# Substitutions in a minibinder against a nitrile hydratase alpha/thiocyanate hydrolase gamma domain protein

The starting design is a helical, 90-residue minibinder modelled against a Methanomicrobiaceae protein containing a nitrile hydratase alpha/thiocyanate hydrolase gamma domain. It lies across the target's β-strands and holds its C-terminal tail.

Target sequence: MTDQKYQSGMMKTVEAILDDARNRSMENLERDLTGLGFVQIGADPAAVAMEHRGEELYLEMELDDAGVVHSYILIPFEEKKQKQERFRW

Starting design: MRHRRFRRSLYRRPPASWSDDDLRDYLVGFLRRFKRFMGIEVDLDLDNLTIGSISDADIDEMIEYVASDGNGFETAAQVLAAIRERRAAQ

The predicted pose of the binder on its target:
Amino acid sequence: MTDQKYQSGMMKTVEAILDDARNRSMENLERDLTGLGFVQIGADPAAVAMEHRGEELYLEMELDDAGVVHSYILIPFEEKKQKQERFRW
Amino acid sequence: MRHRRFRRSLYRRPPASWSDDDLRDYLVGFLRRFKRFMGIEVDLDLDNLTIGSISDADIDEMIEYVASDGNGFETAAQVLAAIRERRAAQ
């Protein structure tokens, strides 16, 4: 079967959490994401990157100047690998 | 330290309203994270980057990247669109 439109339940859960991100602190969000099994792999003032090894998901959240998430990328590890191979600048 | 002092008010305005310097600074930060977190090779000279020095091919590829995310980098997309529009205007 080649239909790849299915999302995992974890992806839907994380997306629901991030739909409310404008009203939550990064500390609060990170606590929920850690409770779901995500582990922070990197951070700077503009972004936090996390991985869920069990679900094989990569999450990167962009922060505004108040430290609040305003955009994100949530992709499977396989897609991250494809992007690593596809894009170079 | 220098990059830290100036980000606090910028995101209250849409990227289409940002200065060329602010658009460049955002894009450089985005590309540094791309290299550091995603592990993607970035060969561009980020220390000397200007919105005029980026090739059209690179801008188009960056737009393709942000469009492919499914839950995309909205600010990055708006910044790239603003850069492309300003380059086309000149």

Binder helix 2 crosses the strands near the acidic target residues D44, E60 and E62, while helix 1 reaches target D64 and D65. The loop after helix 2 forms backbone hydrogen bonds with the target's terminal W89, and helix 3 covers target F87 and W89. All structures and binding outcomes here are computational predictions, and none has been measured. Each candidate is built from and compared with the reference, the best design up to that point.

## 1. R8→D and L10→M

In helix 1, binder R8 lies against target D65 and forms a backbone hydrogen bond with it, whereas L10 only grazes it. With R8→D and L10→M, the candidate ranks about level with the starting design, which remains the reference. D8 has no persistent contact and M10 stays peripheral. Binder S9 gains a hydrogen bond to target D65, which may compensate.

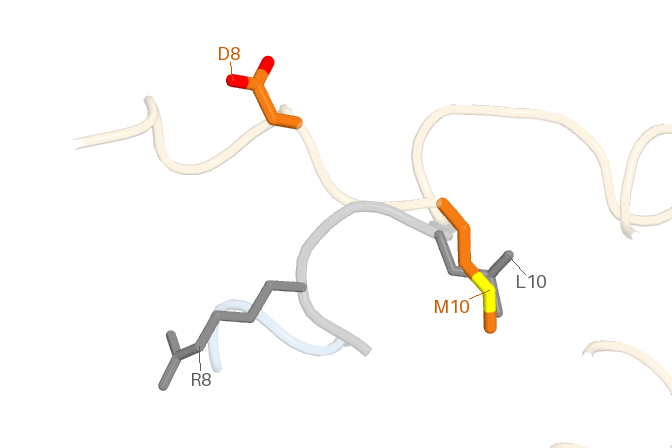
R8→D and L10→M, with the old binder overlaid on the new pose, old side chains in gray and new ones in orange; target residues, blue elsewhere, are too distant to appear. Throughout, dashed lines are the polar contacts of just the one model drawn; the discussion ignores those that don't recur across predictions.

## 2. Y11→K and E64→Y

Y11→K replaces a helix 1 ring touching target D64 and H70, and E64→Y replaces a helix 3 residue that pairs with target R86 and touches F87. Predicted affinity is essentially unchanged, and neither substitution is kept. K11 only brushes target D65, while Y64 retains F87 but loses the salt bridge, suggesting that the lost contacts are dispensable here.

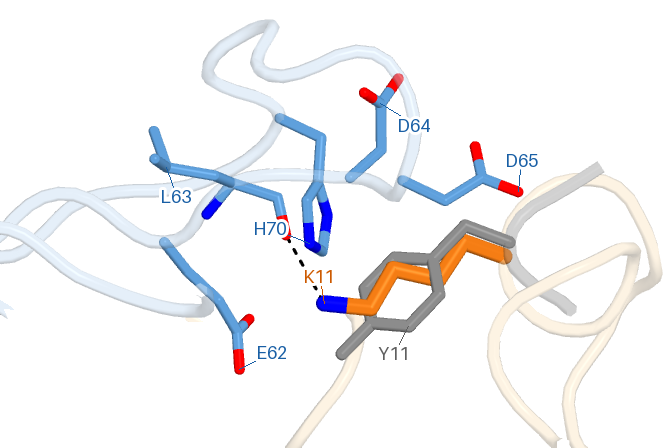
Y11→K beside target E62, L63, D64, D65 and H70.

## 3. N71→M

Binder loop residue N71 hydrogen-bonds to target E15 and Y72. N71→M is expected to make little difference, so the reference stands. The methionine rests instead against target I73, I75 and K83, apparently trading polar contacts for nonpolar ones of similar value.

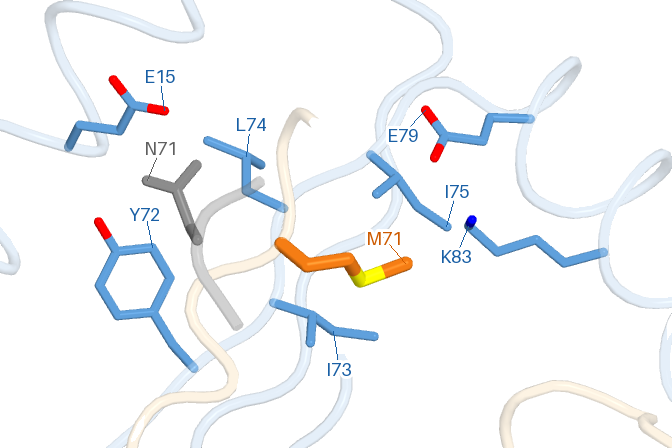
N71→M with target residues including E15, Y72, I73, I75 and K83.

## 4. M62→L and Y65→V

In helix 3, binder M62 touches target W89, and Y65 lies against target K83, F87 and W89. Together, M62→L and Y65→V are expected to enhance affinity greatly, and this candidate becomes the reference.

L62 makes no lasting contact, while V65 touches target F87 and forms a backbone hydrogen bond to K83. Binder A67 also bonds to target K83, and binder F30 and F37 reach target E62 and D44, respectively. The binder may settle differently, but the local contacts do not explain so large a gain, and neither substitution can be credited alone.

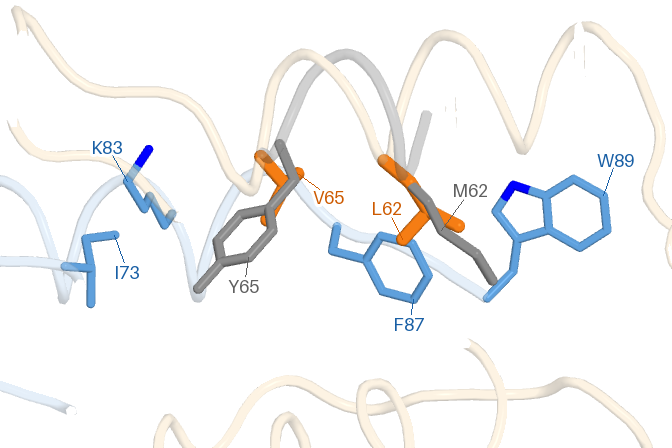
Y65→V and M62→L near target I73, K83, F87 and W89.

## 5. N71→E

Binder N71 now hydrogen-bonds to target E15 and pairs backbone to backbone with target L74. The N71→E candidate ranks lower and is set aside. The backbone pairing survives, but the new carboxylate sits close to target E15. Since uncharged methionine is tolerated in candidate 3, charge repulsion is a likelier cause than the missing hydrogen bond.

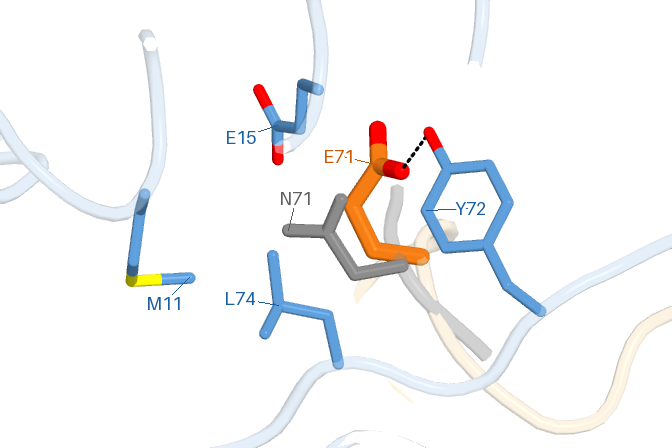
N71→E beside target M11, E15, Y72 and L74.

## 6. F37→V and D58→E

Binder F37, in helix 2, covers target G42, A43, D44, A47, A49 and E60, while D58 in helix 3 skims target W89. With F37→V and D58→E, the candidate is expected to be a far weaker binder and is dropped. No reliable binding pose emerges, so new contacts cannot be assigned. Valine is plausibly too short to cover this glycine- and alanine-rich surface, although D58→E may contribute.

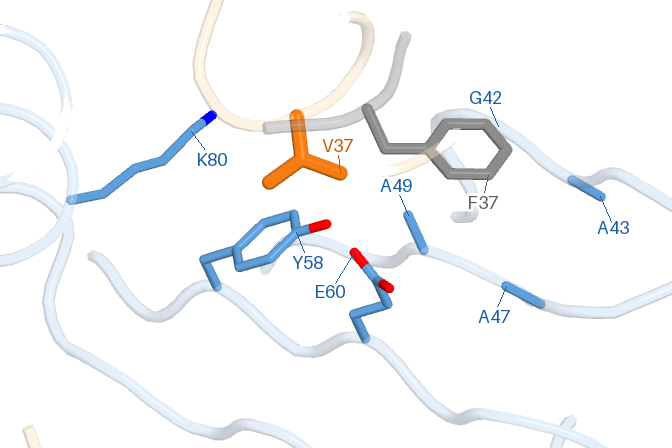
F37→V with target G42, A43, A47, A49, Y58, E60 and K80.

## 7. M38→H and D43→T

M38→H alters the end of binder helix 2, where methionine touches target Y58 and makes a backbone hydrogen bond to Q84. D43→T alters a loop residue paired with the backbone of target W89. The combination ranks far lower, leaving the reference in place.

Those contacts persist, and both residues add hydrogen bonds, H38 to target E60 and T43 to target W89. The extra bonds do not account for the drop. Partly burying a polar ring in place of flexible methionine may cost more than they return.

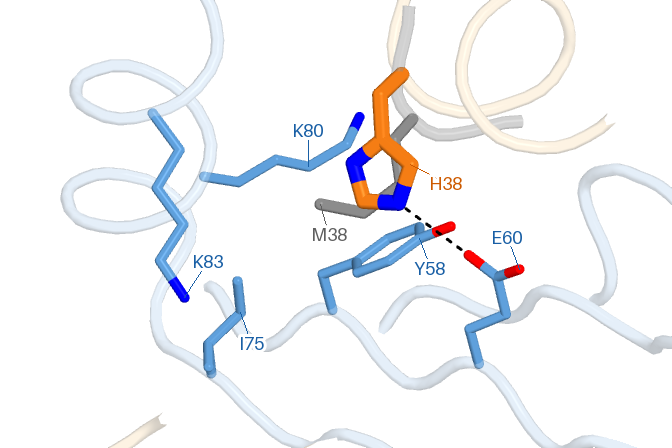
M38→H among target Y58, E60, I75, K80 and K83.

## 8. F34→R and D69→F

Neither binder F34 in helix 2 nor D69 in helix 3 consistently contacts the target in the reference. F34→R with D69→F is expected to give a stronger binder, and both are carried forward.

R34 forms a salt bridge with target E60 and lies against W89, while F69 meets target I73, I75 and K83. Both look chemically suited, placing a cation by the acidic strand and a ring on a hydrophobic patch, but their separate shares are unknown.

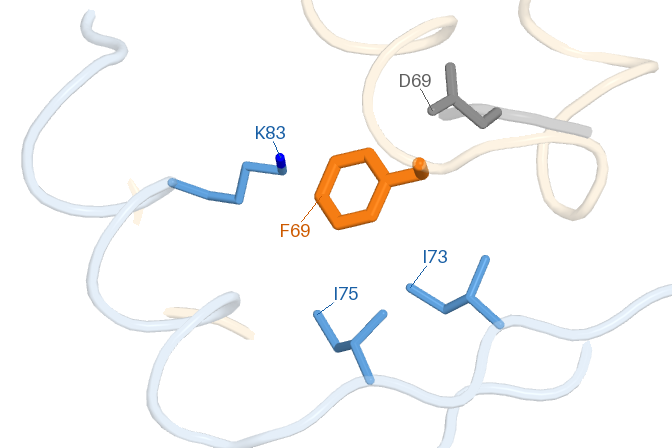
D69→F by target I73, I75 and K83, with the old binder overlaid on the new pose.

## 9. L31→V and M38→D

In helix 2, binder L31 touches target W89, and M38 rests against target Y58 and K80. L31→V and M38→D are expected to reduce affinity sharply and are not retained. V31 loses the tryptophan contact. D38 forms a salt bridge with target K80 but also approaches E60, so repulsion and lost nonpolar contact probably outweigh the new ion pair.

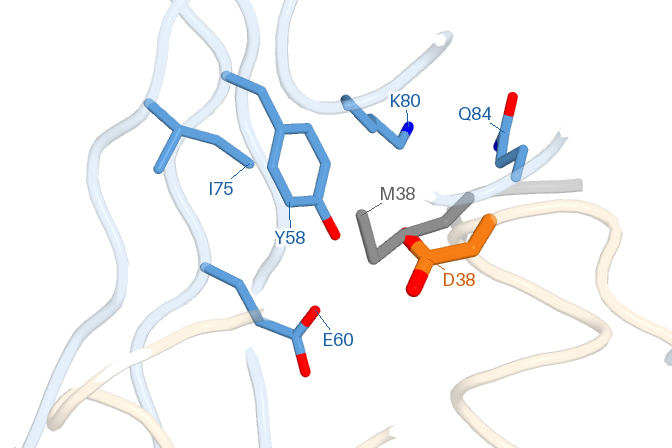
M38→D among target Y58, E60, I75, K80 and Q84.

## 10. L31→G and R34→Y

Binder L31 and R34 both touch target W89, and R34 also pairs with target E60. After L31→G and R34→Y, the candidate ranks far below the reference and is discarded. G31 has no stable contact, and Y34 merely grazes target F87. The lost packing and salt bridge may both matter, and glycine could also destabilize helix 2.

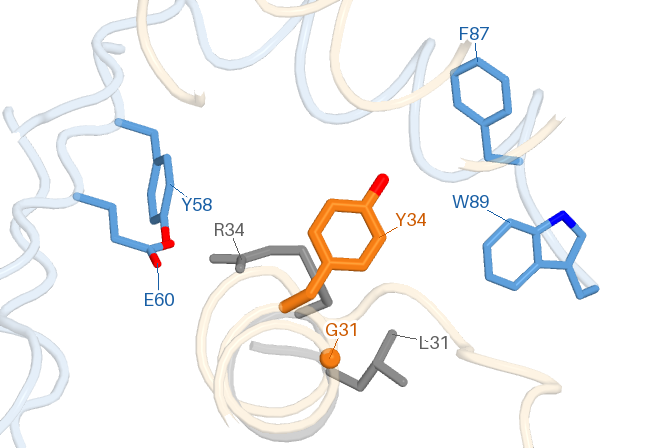
R34→Y and L31→G near target Y58, E60, F87 and W89.

## 11. V65→Y

Binder V65 touches target F87 and W89, and V65→Y restores the starting residue. This single substitution is expected to enhance affinity and gives the new reference.

Y65 keeps both aromatic partners and extends to target K83, while binder D58 and E64 gain contact with target W89 and F87, respectively. The larger ring probably fills this site better in the present background. The gain in candidate 4 therefore need not reflect any general preference for valine.

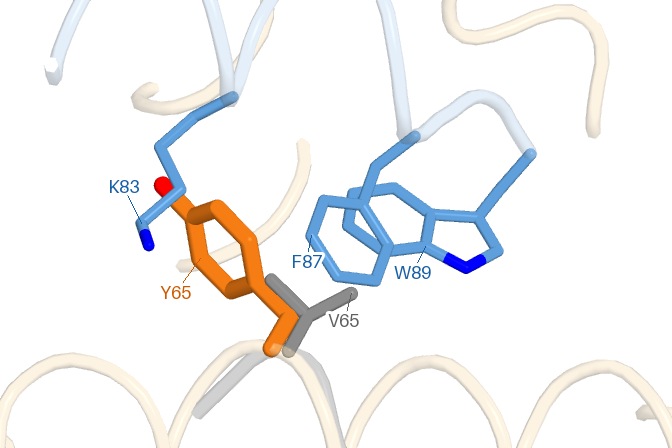
V65→Y against target K83, F87 and W89.

## 12. R8→L

Binder R8 contacts target D65, partly through a backbone hydrogen bond. R8→L leaves the ranking about where it is and is not adopted. L8 lies against target A46, D64 and D65, and binder R12 forms a salt bridge with that D65. As in candidate 1, a neighbor in helix 1 seems able to compensate.

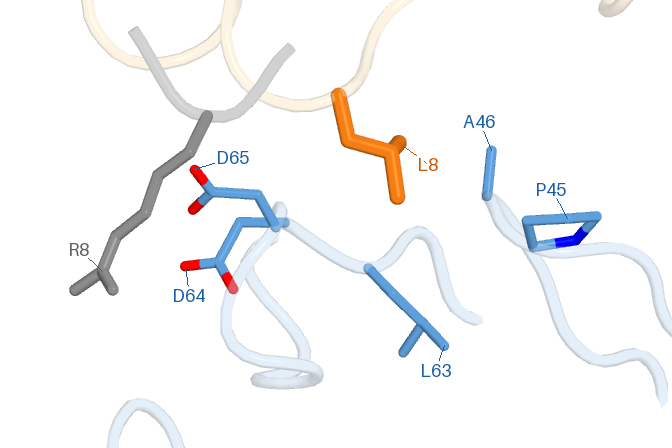
R8→L near target P45, A46, L63, D64 and D65, with the old binder overlaid on the new pose.

## 13. E64→N and Y65→R

Binder E64 pairs with target R86 and touches F87, while binder Y65 spans target K83, F87 and W89. A much weaker binder is expected from E64→N and Y65→R, so the reference holds.

N64 disengages, and R65 lies along target F87, R88 and W89, hydrogen-bonding to the R88 backbone. Removing an acid and adding a cation beside this arginine-rich tail is probably unfavorable. The tolerated loss of E64 in candidate 2 points toward Y65→R, without isolating it.

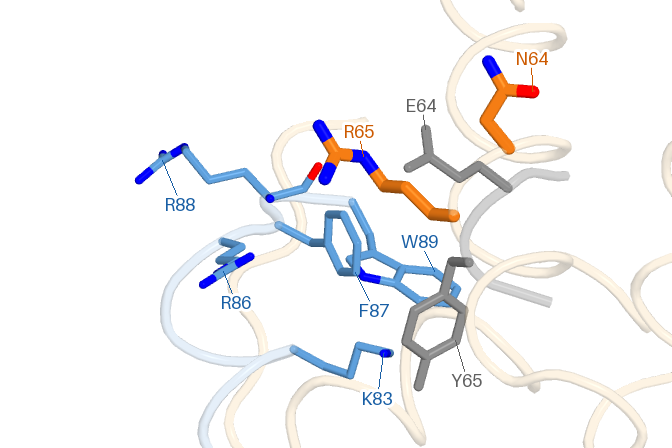
Y65→R and E64→N beside target K83, R86, F87, R88 and W89.

## 14. E61→D and Y65→F

E61→D shortens a helix 3 side chain touching target W89, and Y65→F removes the hydroxyl from the ring against target K83, F87 and W89. Expected affinity is similar, and the reference is unchanged. Both new residues keep the same partners, suggesting that the ring at binder position 65 matters more than its hydroxyl.

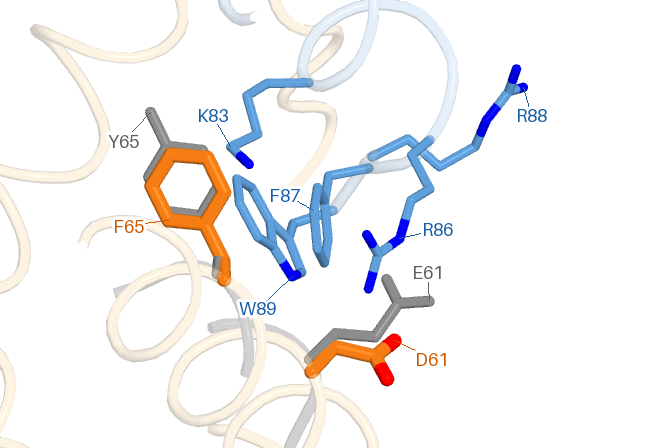
Y65→F and E61→D beside target K83, R86, F87, R88 and W89.

## 15. R36→N

Binder R36, in helix 2, hydrogen-bonds to the backbone of target A43. The R36→N candidate ranks alongside the reference without replacing it. N36 makes no sustained contact and the remaining interface is preserved, so this bond appears to contribute little.

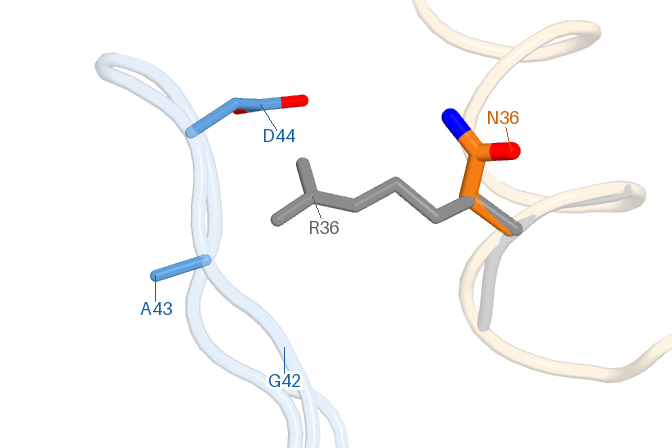
R36→N near target G42, A43 and D44.

## 16. M38→N and Y65→V

Binder M38 sits against target Y58 and K80, and Y65 against target K83, F87 and W89. Combining M38→N with Y65→V is expected to reduce affinity, and neither is kept. N38 offers only a hydrogen bond to target Y58, while V65 touches target R86 and F87 but loses K83 and W89. Reduced packing is a likely cause, although candidate 11 suggests that valine alone could explain the decline.

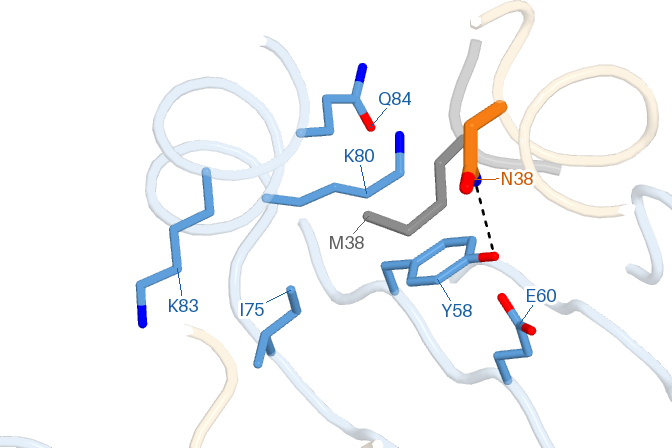
M38→N among target Y58, E60, I75, K80, K83 and Q84.

## 17. L44→K and Y65→T

Binder loop residue L44 touches target W89 and pairs with its backbone, while Y65 contacts target K83, F87 and W89. With L44→K and Y65→T, the candidate ranks lower and is set aside. K44 still touches the tryptophan but loses the backbone bond, and T65 retains only target F87. Either change could loosen the hold on the tail.

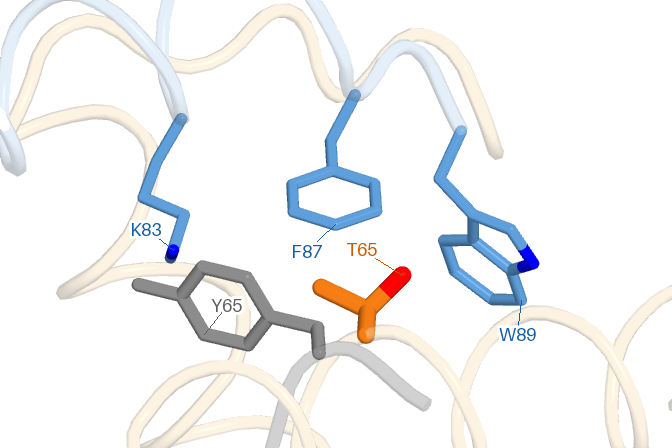
Y65→T with target K83, F87 and W89.

## 18. L44→I and L62→M

Binder L44 and L62 both touch target W89 in the current reference. Little change in affinity is expected from L44→I and L62→M, and the reference is retained. Both replacements keep that contact, and I44 preserves the backbone pairing, so similar hydrophobic residues seem interchangeable here. With methionine tolerated again at position 62, the large gain in candidate 4 remains unexplained and may depend on the surrounding sequence.

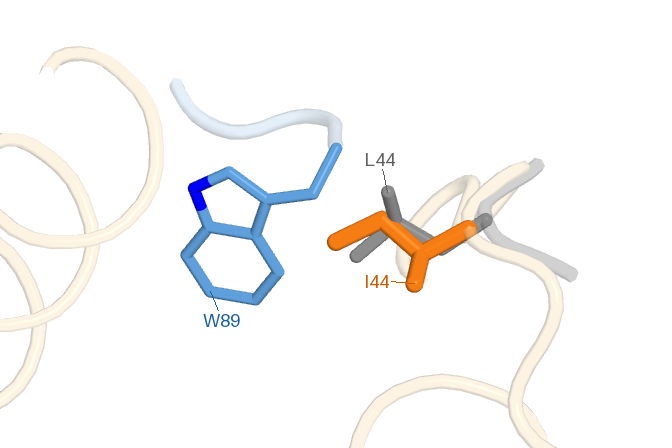
L44→I next to target W89.

## The final design and what the target favors

The best design overall is candidate 11, which ranks far higher than the start. It carries F34→R, M62→L and D69→F, with position 65 returned to tyrosine.

Final design: MRHRRFRRSLYRRPPASWSDDDLRDYLVGFLRRRKRFMGIEVDLDLDNLTIGSISDADIDELIEYVASFGNGFETAAQVLAAIRERRAAQ

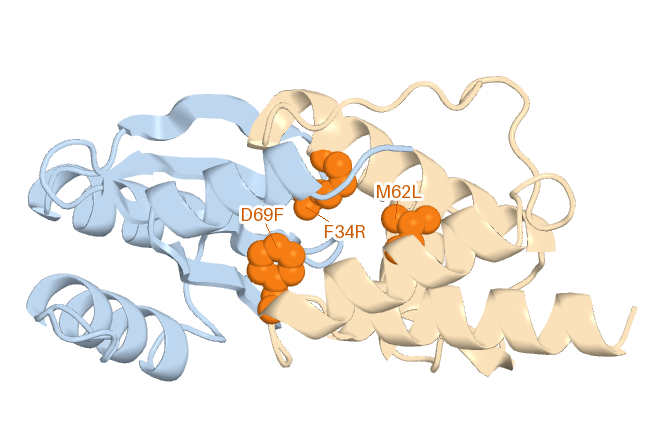
The final complex, with the target in pale blue, the binder in pale orange and side chains that differ from the start as orange spheres.

The predictions favor a binder that encloses the target's tail. In the confidently modelled final interface, binder E41, D43 and L44 pair with the backbone of target W89, while nonpolar side chains at binder positions 31, 44 and 62 surround that residue. In this background, position 65 does best with tyrosine or phenylalanine against target K83, F87 and W89.

Across the strands, the predictions favor an aromatic ring at binder position 37 over target G42, A43 and A49, and methionine at 38 against target Y58. They also favor arginine at 34 facing target E60, together with phenylalanine at 69 over target I73 and I75. These preferences rest on paired substitutions, so individual contributions are inferred. Binder positions 8, 11 and 36 appear more permissive.

The predictions disfavor acidic side chains near target E15 or E60, polar replacements for binder M38, smaller residues at 31 or 37, and added positive charge near the target's basic tail. In these models, a new hydrogen bond or salt bridge does not reliably make up for the loss of a well-placed hydrophobic side chain.